Student: The target is cyclohexyl-isocyanide hydratase from the Terrabacteria group: MDIRRLTSEDAVSYRALRLRSLQENPEAFLVTYDSEVSKPIEEIQHKLQPSSKRFTLGCFDKQELVGMVTFVREQHLKTIHKGNIYAMYVSPSCRGQKIGKALMKELVQRASVLEGLEQIGLTVISENRAAKQLYISLGFTVCGLEKNALKYEGQYWDEEKMVLELD

The starting nanobody, numbered sequentially along its chain, is: EVQLVESGGGLVQPGGSLRLSCAASGRDVDLSDIGWFRQAPGKGRELVASISGFDGRTYYPDSVEGRFTISRDNAKRMVYLQMNSLRAEDTAVYYCAAESVDDIEGNFVYWGQGTQVTVSS

In silico complex, binder last:
């Protein structure tokens, strides 16, 4: 298992894993499968290129991308002390190997050295107890609840906002 | 609300050059990533250049790298696409597009009306 930053060369692997995540857990992500499958590959390559505001980590098992997570820095002057995590996903075949925790630890470590960053935020579906336990174990705390935050196929999900304060 | 208006399209011979302009206005548009997309008849849109609103880094796919250059002038609120060594396959409607500063996924959500570029002898 190897964790590294993805680049534009990883765009095909990234899309494949992203689409799998949207098929398995459409309620966990704001983006839909249909919108992601239709996205030009060059747009994904742009998203993955080196950037001071965004990075995506991937976990590889024998050259197969099996897990991912993305960090994005906020851009406004009054919020640039904050960043957010999204698109956290681990392939079902690799669960139980603590890949999610390893990805999150690596992300927090890399984000902690960014100048001026003080907080890392994320949202999680309230019913996703495994993800919440993972984030709590890393020091995240719940700071908000949005009831009926997502509606998909006639069903509703609440979202919780969680924050990690950096020292 | 971000508004984008393209100009500079037209008819050009193969091997020629053309410069597209995008007037970008609205809240926080100077912080947004801006991209140029094109769409040929019967085809989907493809990104041909982008420039980061955060650090000014640019990206080009292989099909146009070395021929197209995106640049940005935040004081004038303009984004430019310099297109050199044009080929018939560059014929398309060209769109300027902007990412919302609040869009965590990095999607381009604001779009201009497009400007036609035709490369023909």
């Amino acid at each position: 298992m190897d964790i590294r930053r993805l680049t534009s060369e990883d765009a095909v692997s990234y899309r494949a894993l992203r689409l799998r995540s949207l098929q398995e857990n459409p309620e966990a992500f704001l983006v839909t499968y249909d919108s992601e499958v239709s996205k030009p590959i060059e747009e994904i390559q742009h998203k993955l290129q080196p950037s001071s505001k965004r990075f995506t980590l991937g976990c590889f098992d024998k050259q197969e991308l099996v897990g991912m997570v993305t960090f994005v820095r906020e851009q406004h002057l009054k919020t640039i002390h904050k960043g957010n995590i999204y698109a956290m996903y681990v392939s079902p075949s690799c669960r139980g190997q603590k890949i999610g925790k390893a990805l999150m630890k690596e992300l927090v470590q890399r984000a902690s050295v960014l100048e001026g960053l003080e907080q890392i935020g994320l949202t999680v579906i309230s019913e996703n107890r495994a993800a919440k336990q993972l984030y709590i174990s890393l020091g995240f705390t719940v700071c908000g609840l949005e009831k009926n935050a997502l509606k998909y196929e006639g069903q509703y999900w609440d979202e919780e906002k969680m924050v990690l304060e950096l020292d | 609300e971000v508004q984008l208006v393209e100009s500079g399209g037209g008819l050009v011979q193969p091997g020629g050059s053309l410069r597209l302009s995008c007037a970008a206005s609205g809240r926080d548009v100077d912080l947004s990533d801006i991209g140029w997309f094109r769409q040929a008849p019967g085809k989907g849109r493809e990104l041909v250049a982008s420039i980061s609103g955060f650090d000014g880094r640019t990206y080009y796919p292989d099909s146009v790298e070395g021929r197209f250059t995106i640049s940005r002038d935040n004081a004038k609120r303009m984004v430019y696409l310099q297109m050199n060594s044009l080929r018939a396959e560059d014929t398309a409607v060209y769109y300027c597009a902007a990412e919302s500063v609040d869009d965590i996924e990095g999607n381009f959500v604001y779009w201009g009306q497009g400007t036609q570029v035709t490369v023909s002898s």

Tutor: Every structure and binding outcome here is computed by a predictive model, not measured.

Student: What does Asp55→His do in the binder's CDR2?

Tutor: Predicted affinity falls sharply. Asp55 hydrogen-bonds to the target's Ser52, whereas with histidine the nanobody has no reliable placement. This loop may need a compact, negatively charged acceptor there.

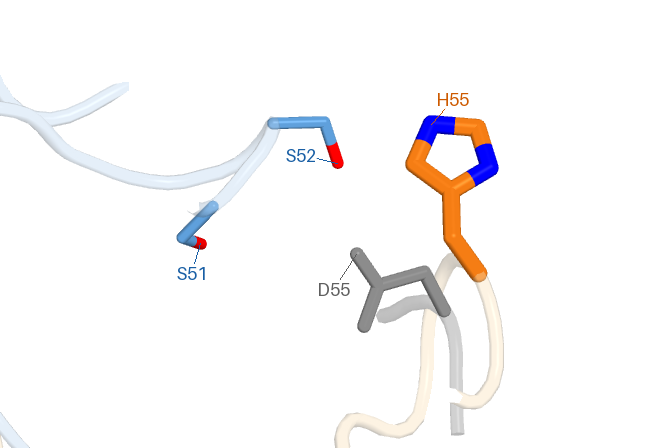
Asp55→His beside the target's Ser51 and Ser52, with the old side chain gray, the new one orange and target residues blue. Only one of the repeated predictions is pictured each time, with dashes for its possible hydrogen bonds; a bond that most other predictions lack is treated as absent in the text.

Student: How about Asp28→Arg, Ser50→Gln and Ile104→Tyr together?

Tutor: That mutant is far inferior by the score. Originally, Asp28 rests on the target's His76, Ser50 hydrogen-bonds to its His46, and Ile104 lies against its Val72 and Tyr86. All three replacements add bulk, so crowding is plausible, but no dependable complex emerges to single one out.

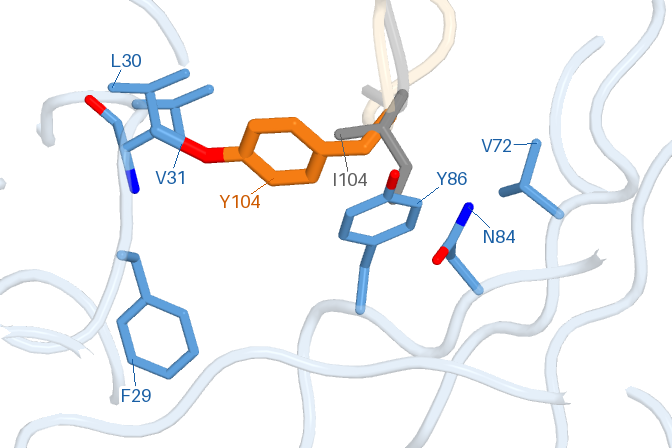
Ile104→Tyr near the target's Val72, Asn84 and Tyr86.

Student: And Tyr59→Lys with Glu105→Leu?

Tutor: Predicted affinity falls steeply, and the docking becomes uncertain. The mutant gives up a CDR2 ring lying on the target's Gln45, His46 and Gln49, and a CDR3 acid paired with its Arg18. Either loss could matter.

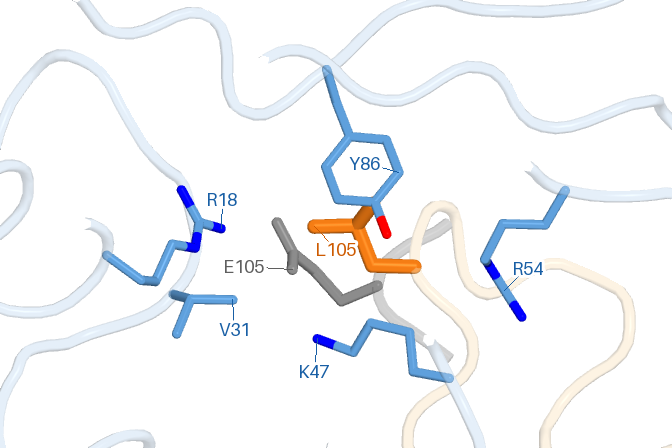
Glu105→Leu, laid onto the earlier design's pose, near the target's Arg18, Val31, Lys47 and Tyr86.

Student: What comes of Ile104→Leu in CDR3?

Tutor: Predicted affinity rises, making this the working design. The backbone keeps its hydrogen bond to the target's Tyr86, while the side chain shifts from the target's Val72 and Tyr86 toward its Asn84. Leucine is equally large but branches farther from the backbone, which may fit these strands better.

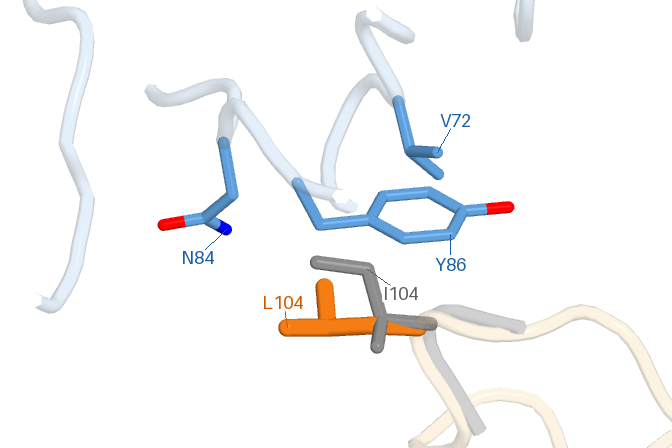
Ile104→Leu with the target's Val72, Asn84 and Tyr86.

Student: Suppose we add Phe54→Leu, Val101→Tyr and Leu104→Tyr.

Tutor: The result is much inferior by the score, with no trustworthy binding arrangement. The binder's Phe54 spreads across target loop residues including Lys53, Gln75 and Ile80, and Val101 sits against the target's Gln75 and His76. Shrinking one side chain while enlarging two others may spoil the fit, though their effects cannot be separated.

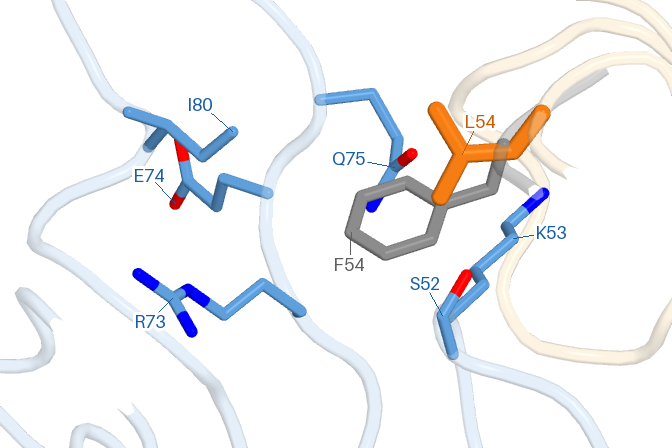
Phe54→Leu among the target's Ser52, Lys53, Arg73, Gln75 and Ile80.

Student: What about Leu104→Arg alone?

Tutor: Predicted affinity falls. Leucine nestles against the target's Asn84, but arginine leaves the model unsure where the binder sits. A long, charged side chain probably suits this spot less than a compact hydrophobic one.

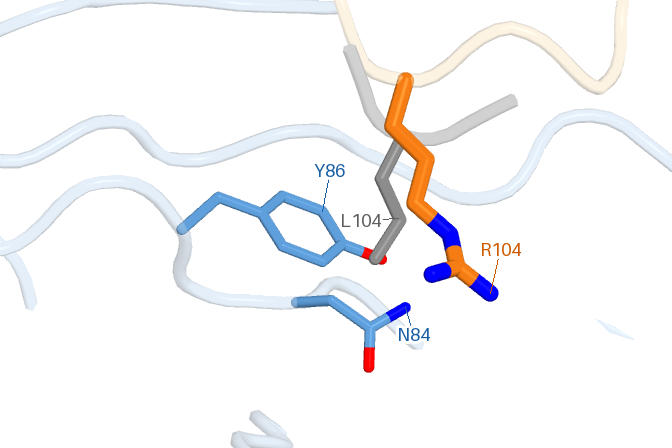
Leu104→Arg beside the target's Asn84 and Tyr86.

Student: How does Tyr59→Phe compare?

Tutor: It is far superior by the score and becomes the working design. The ring stays on the target's Gln45, His46 and Gln49, losing its hydrogen bond to Gln45, while the binder's Glu99 picks up a salt bridge to the target's Arg54. The hydroxyl seems dispensable, although these contacts do not fully explain so large a gain.

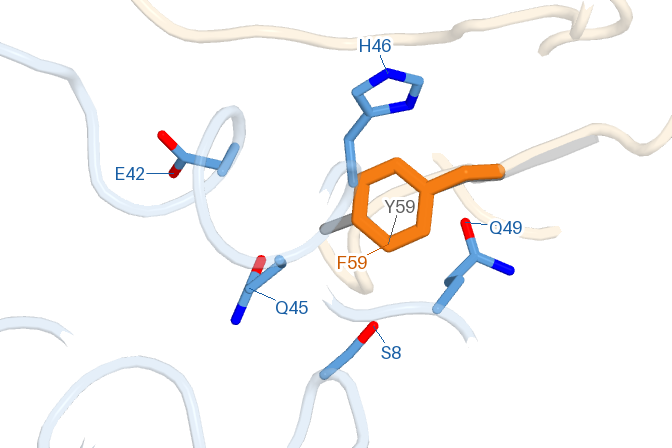
Tyr59→Phe against the target's Gln45, His46 and Gln49.

Student: Next, Ser50→Ala with Glu105→Trp?

Tutor: Here predicted affinity falls. Alanine still touches the target's His46 but cannot hydrogen-bond as serine does. Tryptophan keeps glutamate's contacts with the target's Val31 and Tyr86 but forfeits the salt bridge to its Arg18. The binder's Glu99 also loses a hydrogen bond to that same histidine. Retained packing apparently cannot make up for the missing polar interactions.

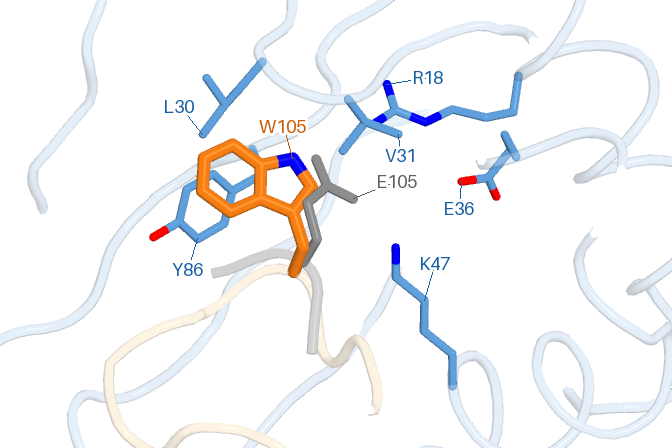
Glu105→Trp near the target's Arg18, Val31, Glu36, Lys47 and Tyr86.

Student: And Phe54→Ile, Asp102→Gln and Glu105→Trp?

Tutor: Predicted affinity falls heavily, and the complex is left unresolved. The mutant removes the ring resting on the target's Gln75 and Ile80, alters a hydrogen-bond partner of its His76, and drops the acid facing its Arg18. The previous mutant stays docked with Trp105, so tryptophan alone probably does not explain this.

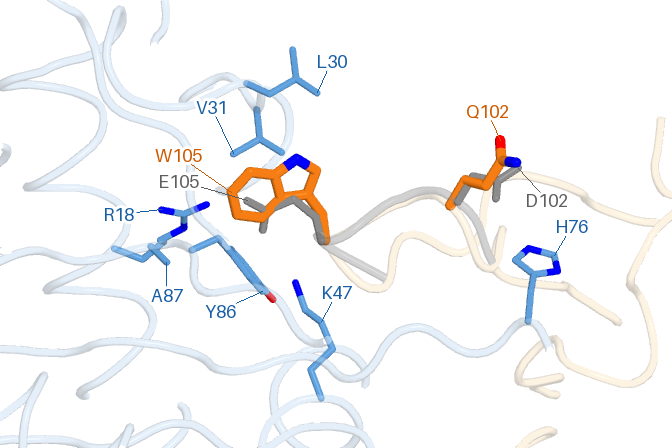
Glu105→Trp and Asp102→Gln, laid onto the earlier design's pose, near the target's Arg18, His76 and Tyr86.

Student: What happens with just Asp102→Tyr?

Tutor: Predicted affinity holds about level, so we keep the working design. Aspartate's hydrogen bond to the target's His76 gives way to ring packing on the same residue, apparently an even trade.

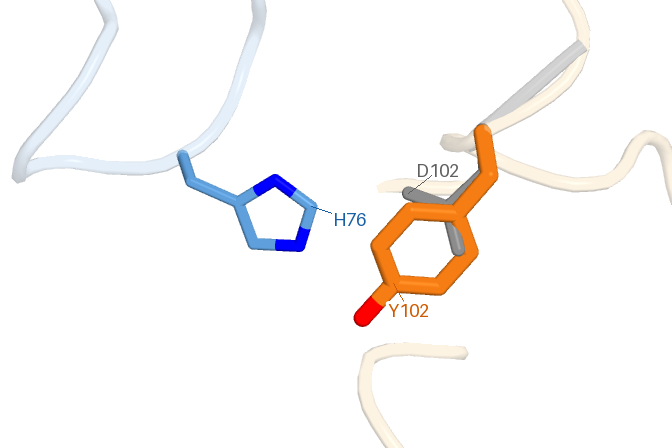
Asp102→Tyr beside the target's His76.

Student: How do Asp28→Arg and Arg57→Lys fare?

Tutor: The pair is inferior by the score. In CDR1, Arg28 keeps contact with the target's His76 and adds a hydrogen bond. In CDR2, Arg57 lies on the target's Ser51, whereas lysine only grazes its Pro50. That lost packing might outweigh the new bond, but the contacts do not settle it.

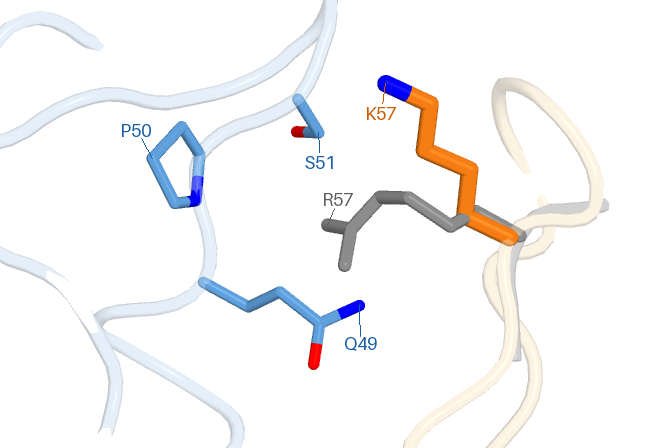
Arg57→Lys near the target's Gln49, Pro50 and Ser51.

Student: What does Phe59→Ser give?

Tutor: A large fall in predicted affinity, with no convincing docked structure. Serine is too small to cover the target's Gln45, His46 and Gln49. Alongside the tyrosine comparison, this suggests that the ring is what counts here.

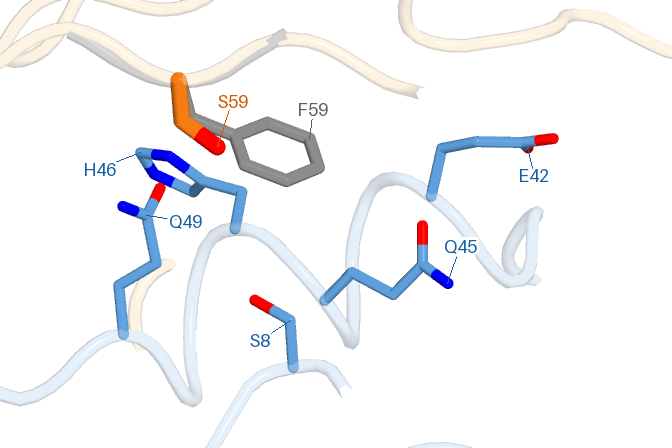
Phe59→Ser, laid onto the earlier design's pose, by the target's Gln45, His46 and Gln49.

Student: And Leu31→Ile in CDR1?

Tutor: It is about equal by the score and is not carried forward. The backbone hydrogen bond to the target's Gln75 persists, and isoleucine adds packing on its Gln75 and His76. Meanwhile the binder's Asp102 loses its bond to that histidine, perhaps cancelling any benefit.

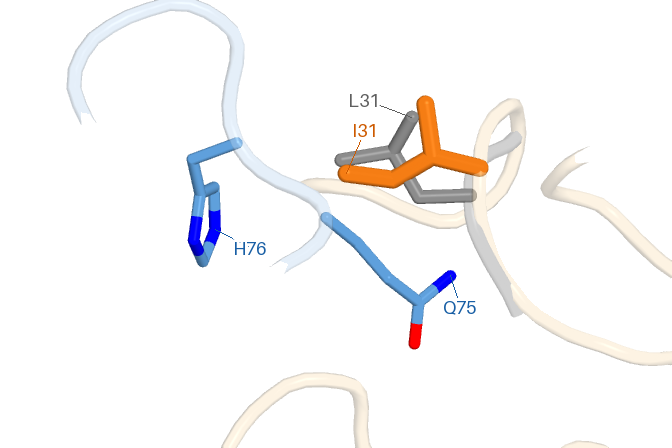
Leu31→Ile next to the target's Gln75 and His76.

Student: What about Asp102→Val?

Tutor: Predicted affinity is essentially unchanged, and the working design stands. Valine cannot make aspartate's hydrogen bond and scarcely reaches the target's His76. Since tyrosine is also tolerated, that bond probably contributes little.

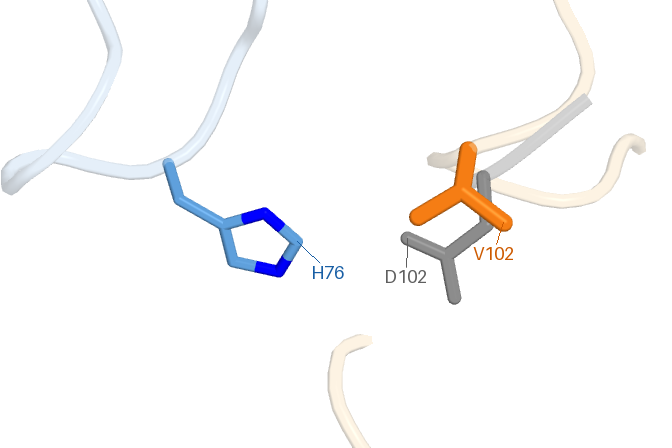
Asp102→Val near the target's His76.

Student: Now Phe54→Arg, Arg57→Asn and Asn107→Ser?

Tutor: Predicted affinity rises, and all three enter the working design. The binder's new Arg54 has less packing than phenylalanine, but stays on the target's Ile80 and hydrogen-bonds to the backbone of its Gln75. Asn57 leaves the target's Ser51 and only brushes its Pro50, while Ser107 lacks asparagine's hydrogen bond to its Lys39.

Elsewhere, the binder's Asp55 gains a hydrogen bond to the target's Ser52 backbone, and its Asp33 loses a salt bridge to the target's Lys53. CDR2 may be better anchored, but no single replacement can be credited.

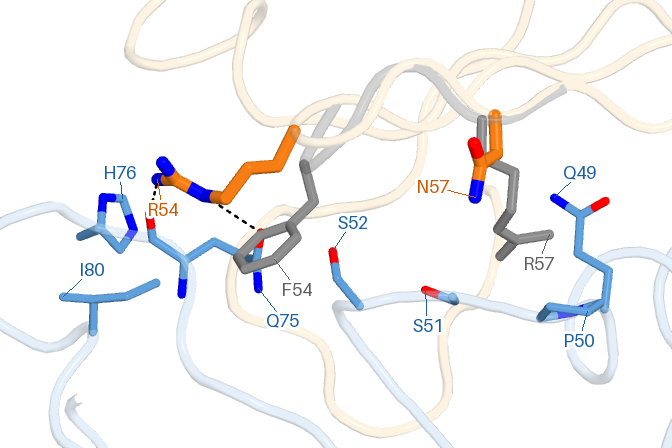
Phe54→Arg and Arg57→Asn near the target's Pro50, Ser51, Gln75 and Ile80.

Student: What follows from Glu99→Asp and Glu105→Asp?

Tutor: This mutant is superior by the score and takes over as the working design. Asp99 keeps the salt bridge to the target's Lys53 but loses glutamate's links to its His46 and Arg54. Asp105 retains salt bridges to the target's Arg18 and Lys47, adds one to its Lys39, and hydrogen-bonds to its Tyr86. The shorter acid may fit this positive cluster better, despite the target's Glu36 nearby, though the gain belongs to the pair.

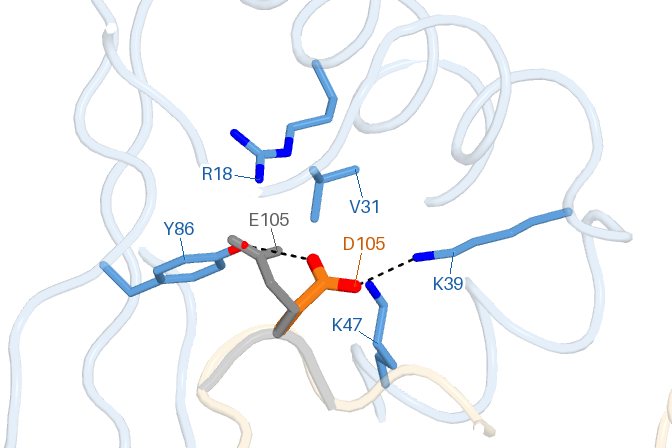
Glu105→Asp among the target's Arg18, Lys39, Lys47 and Tyr86.

Student: And Asp102→Thr, Asp105→Leu and Gly106→Lys?

Tutor: Predicted affinity falls a long way. Leu105 keeps only packing on the target's Tyr86, surrendering aspartate's salt bridges. Thr102 hardly meets the target's His76. Lys106 finds no lasting partner and adds positive charge where glycine skims the target's Lys47 and Arg54. Given the tolerance at binder position 102, the other two replacements are likelier causes.

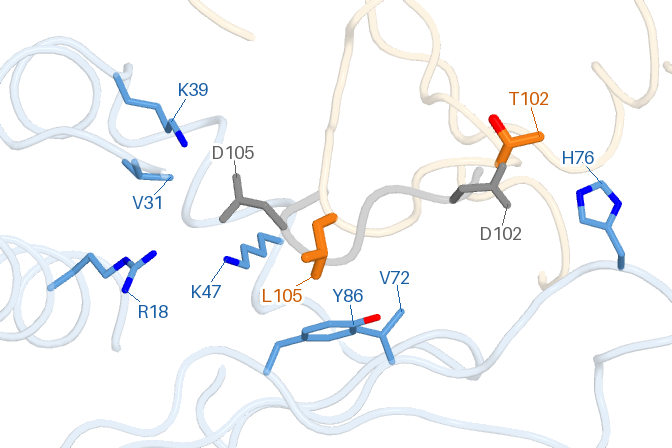
Asp105→Leu and Asp102→Thr near the target's Arg18, Lys39, Lys47, His76 and Tyr86.

Student: Which design comes out best overall?

Tutor: The one combining Phe54→Arg, Arg57→Asn, Tyr59→Phe, Glu99→Asp, Ile104→Leu, Glu105→Asp and Asn107→Ser. It is far superior to the start by the score, and its interface is confidently predicted.

Its sequence is: EVQLVESGGGLVQPGGSLRLSCAASGRDVDLSDIGWFRQAPGKGRELVASISGRDGNTFYPDSVEGRFTISRDNAKRMVYLQMNSLRAEDTAVYYCAADSVDDLDGSFVYWGQGTQVTVSS

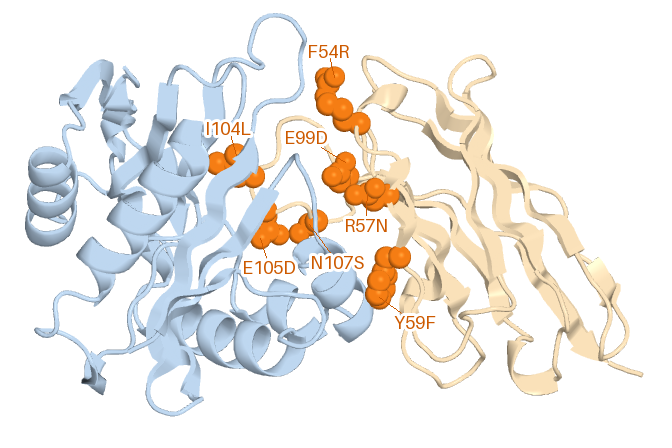
The final complex, with the target pale blue, the binder pale orange and side chains that differ from the start as orange spheres.

Student: So what does this target want from a binder?

Tutor: The predictions favor phenylalanine at binder position 59, covering the target's Gln45, His46 and Gln49, and leucine at 104, against its Val72, Asn84 and Tyr86. They favor an acid at 105, facing the target's Arg18, Lys39 and Lys47, and aspartate at 55, bonding to its Ser52.

In support, the best design pairs Asp99 with the target's Lys53, and hydrogen-bonds Asp33 and Ser50 to its His46. The binder's Arg54 reaches the target's Gln75 and Ile80, although that choice is never tested alone. Binder positions 31 and 102 tolerate the single replacements tried.

The predictions argue against histidine at binder position 55, serine at 59 and arginine at 104. Tyrosine at 104 and hydrophobic residues at 105 also look unfavorable, with the caution that they appear only alongside other replacements.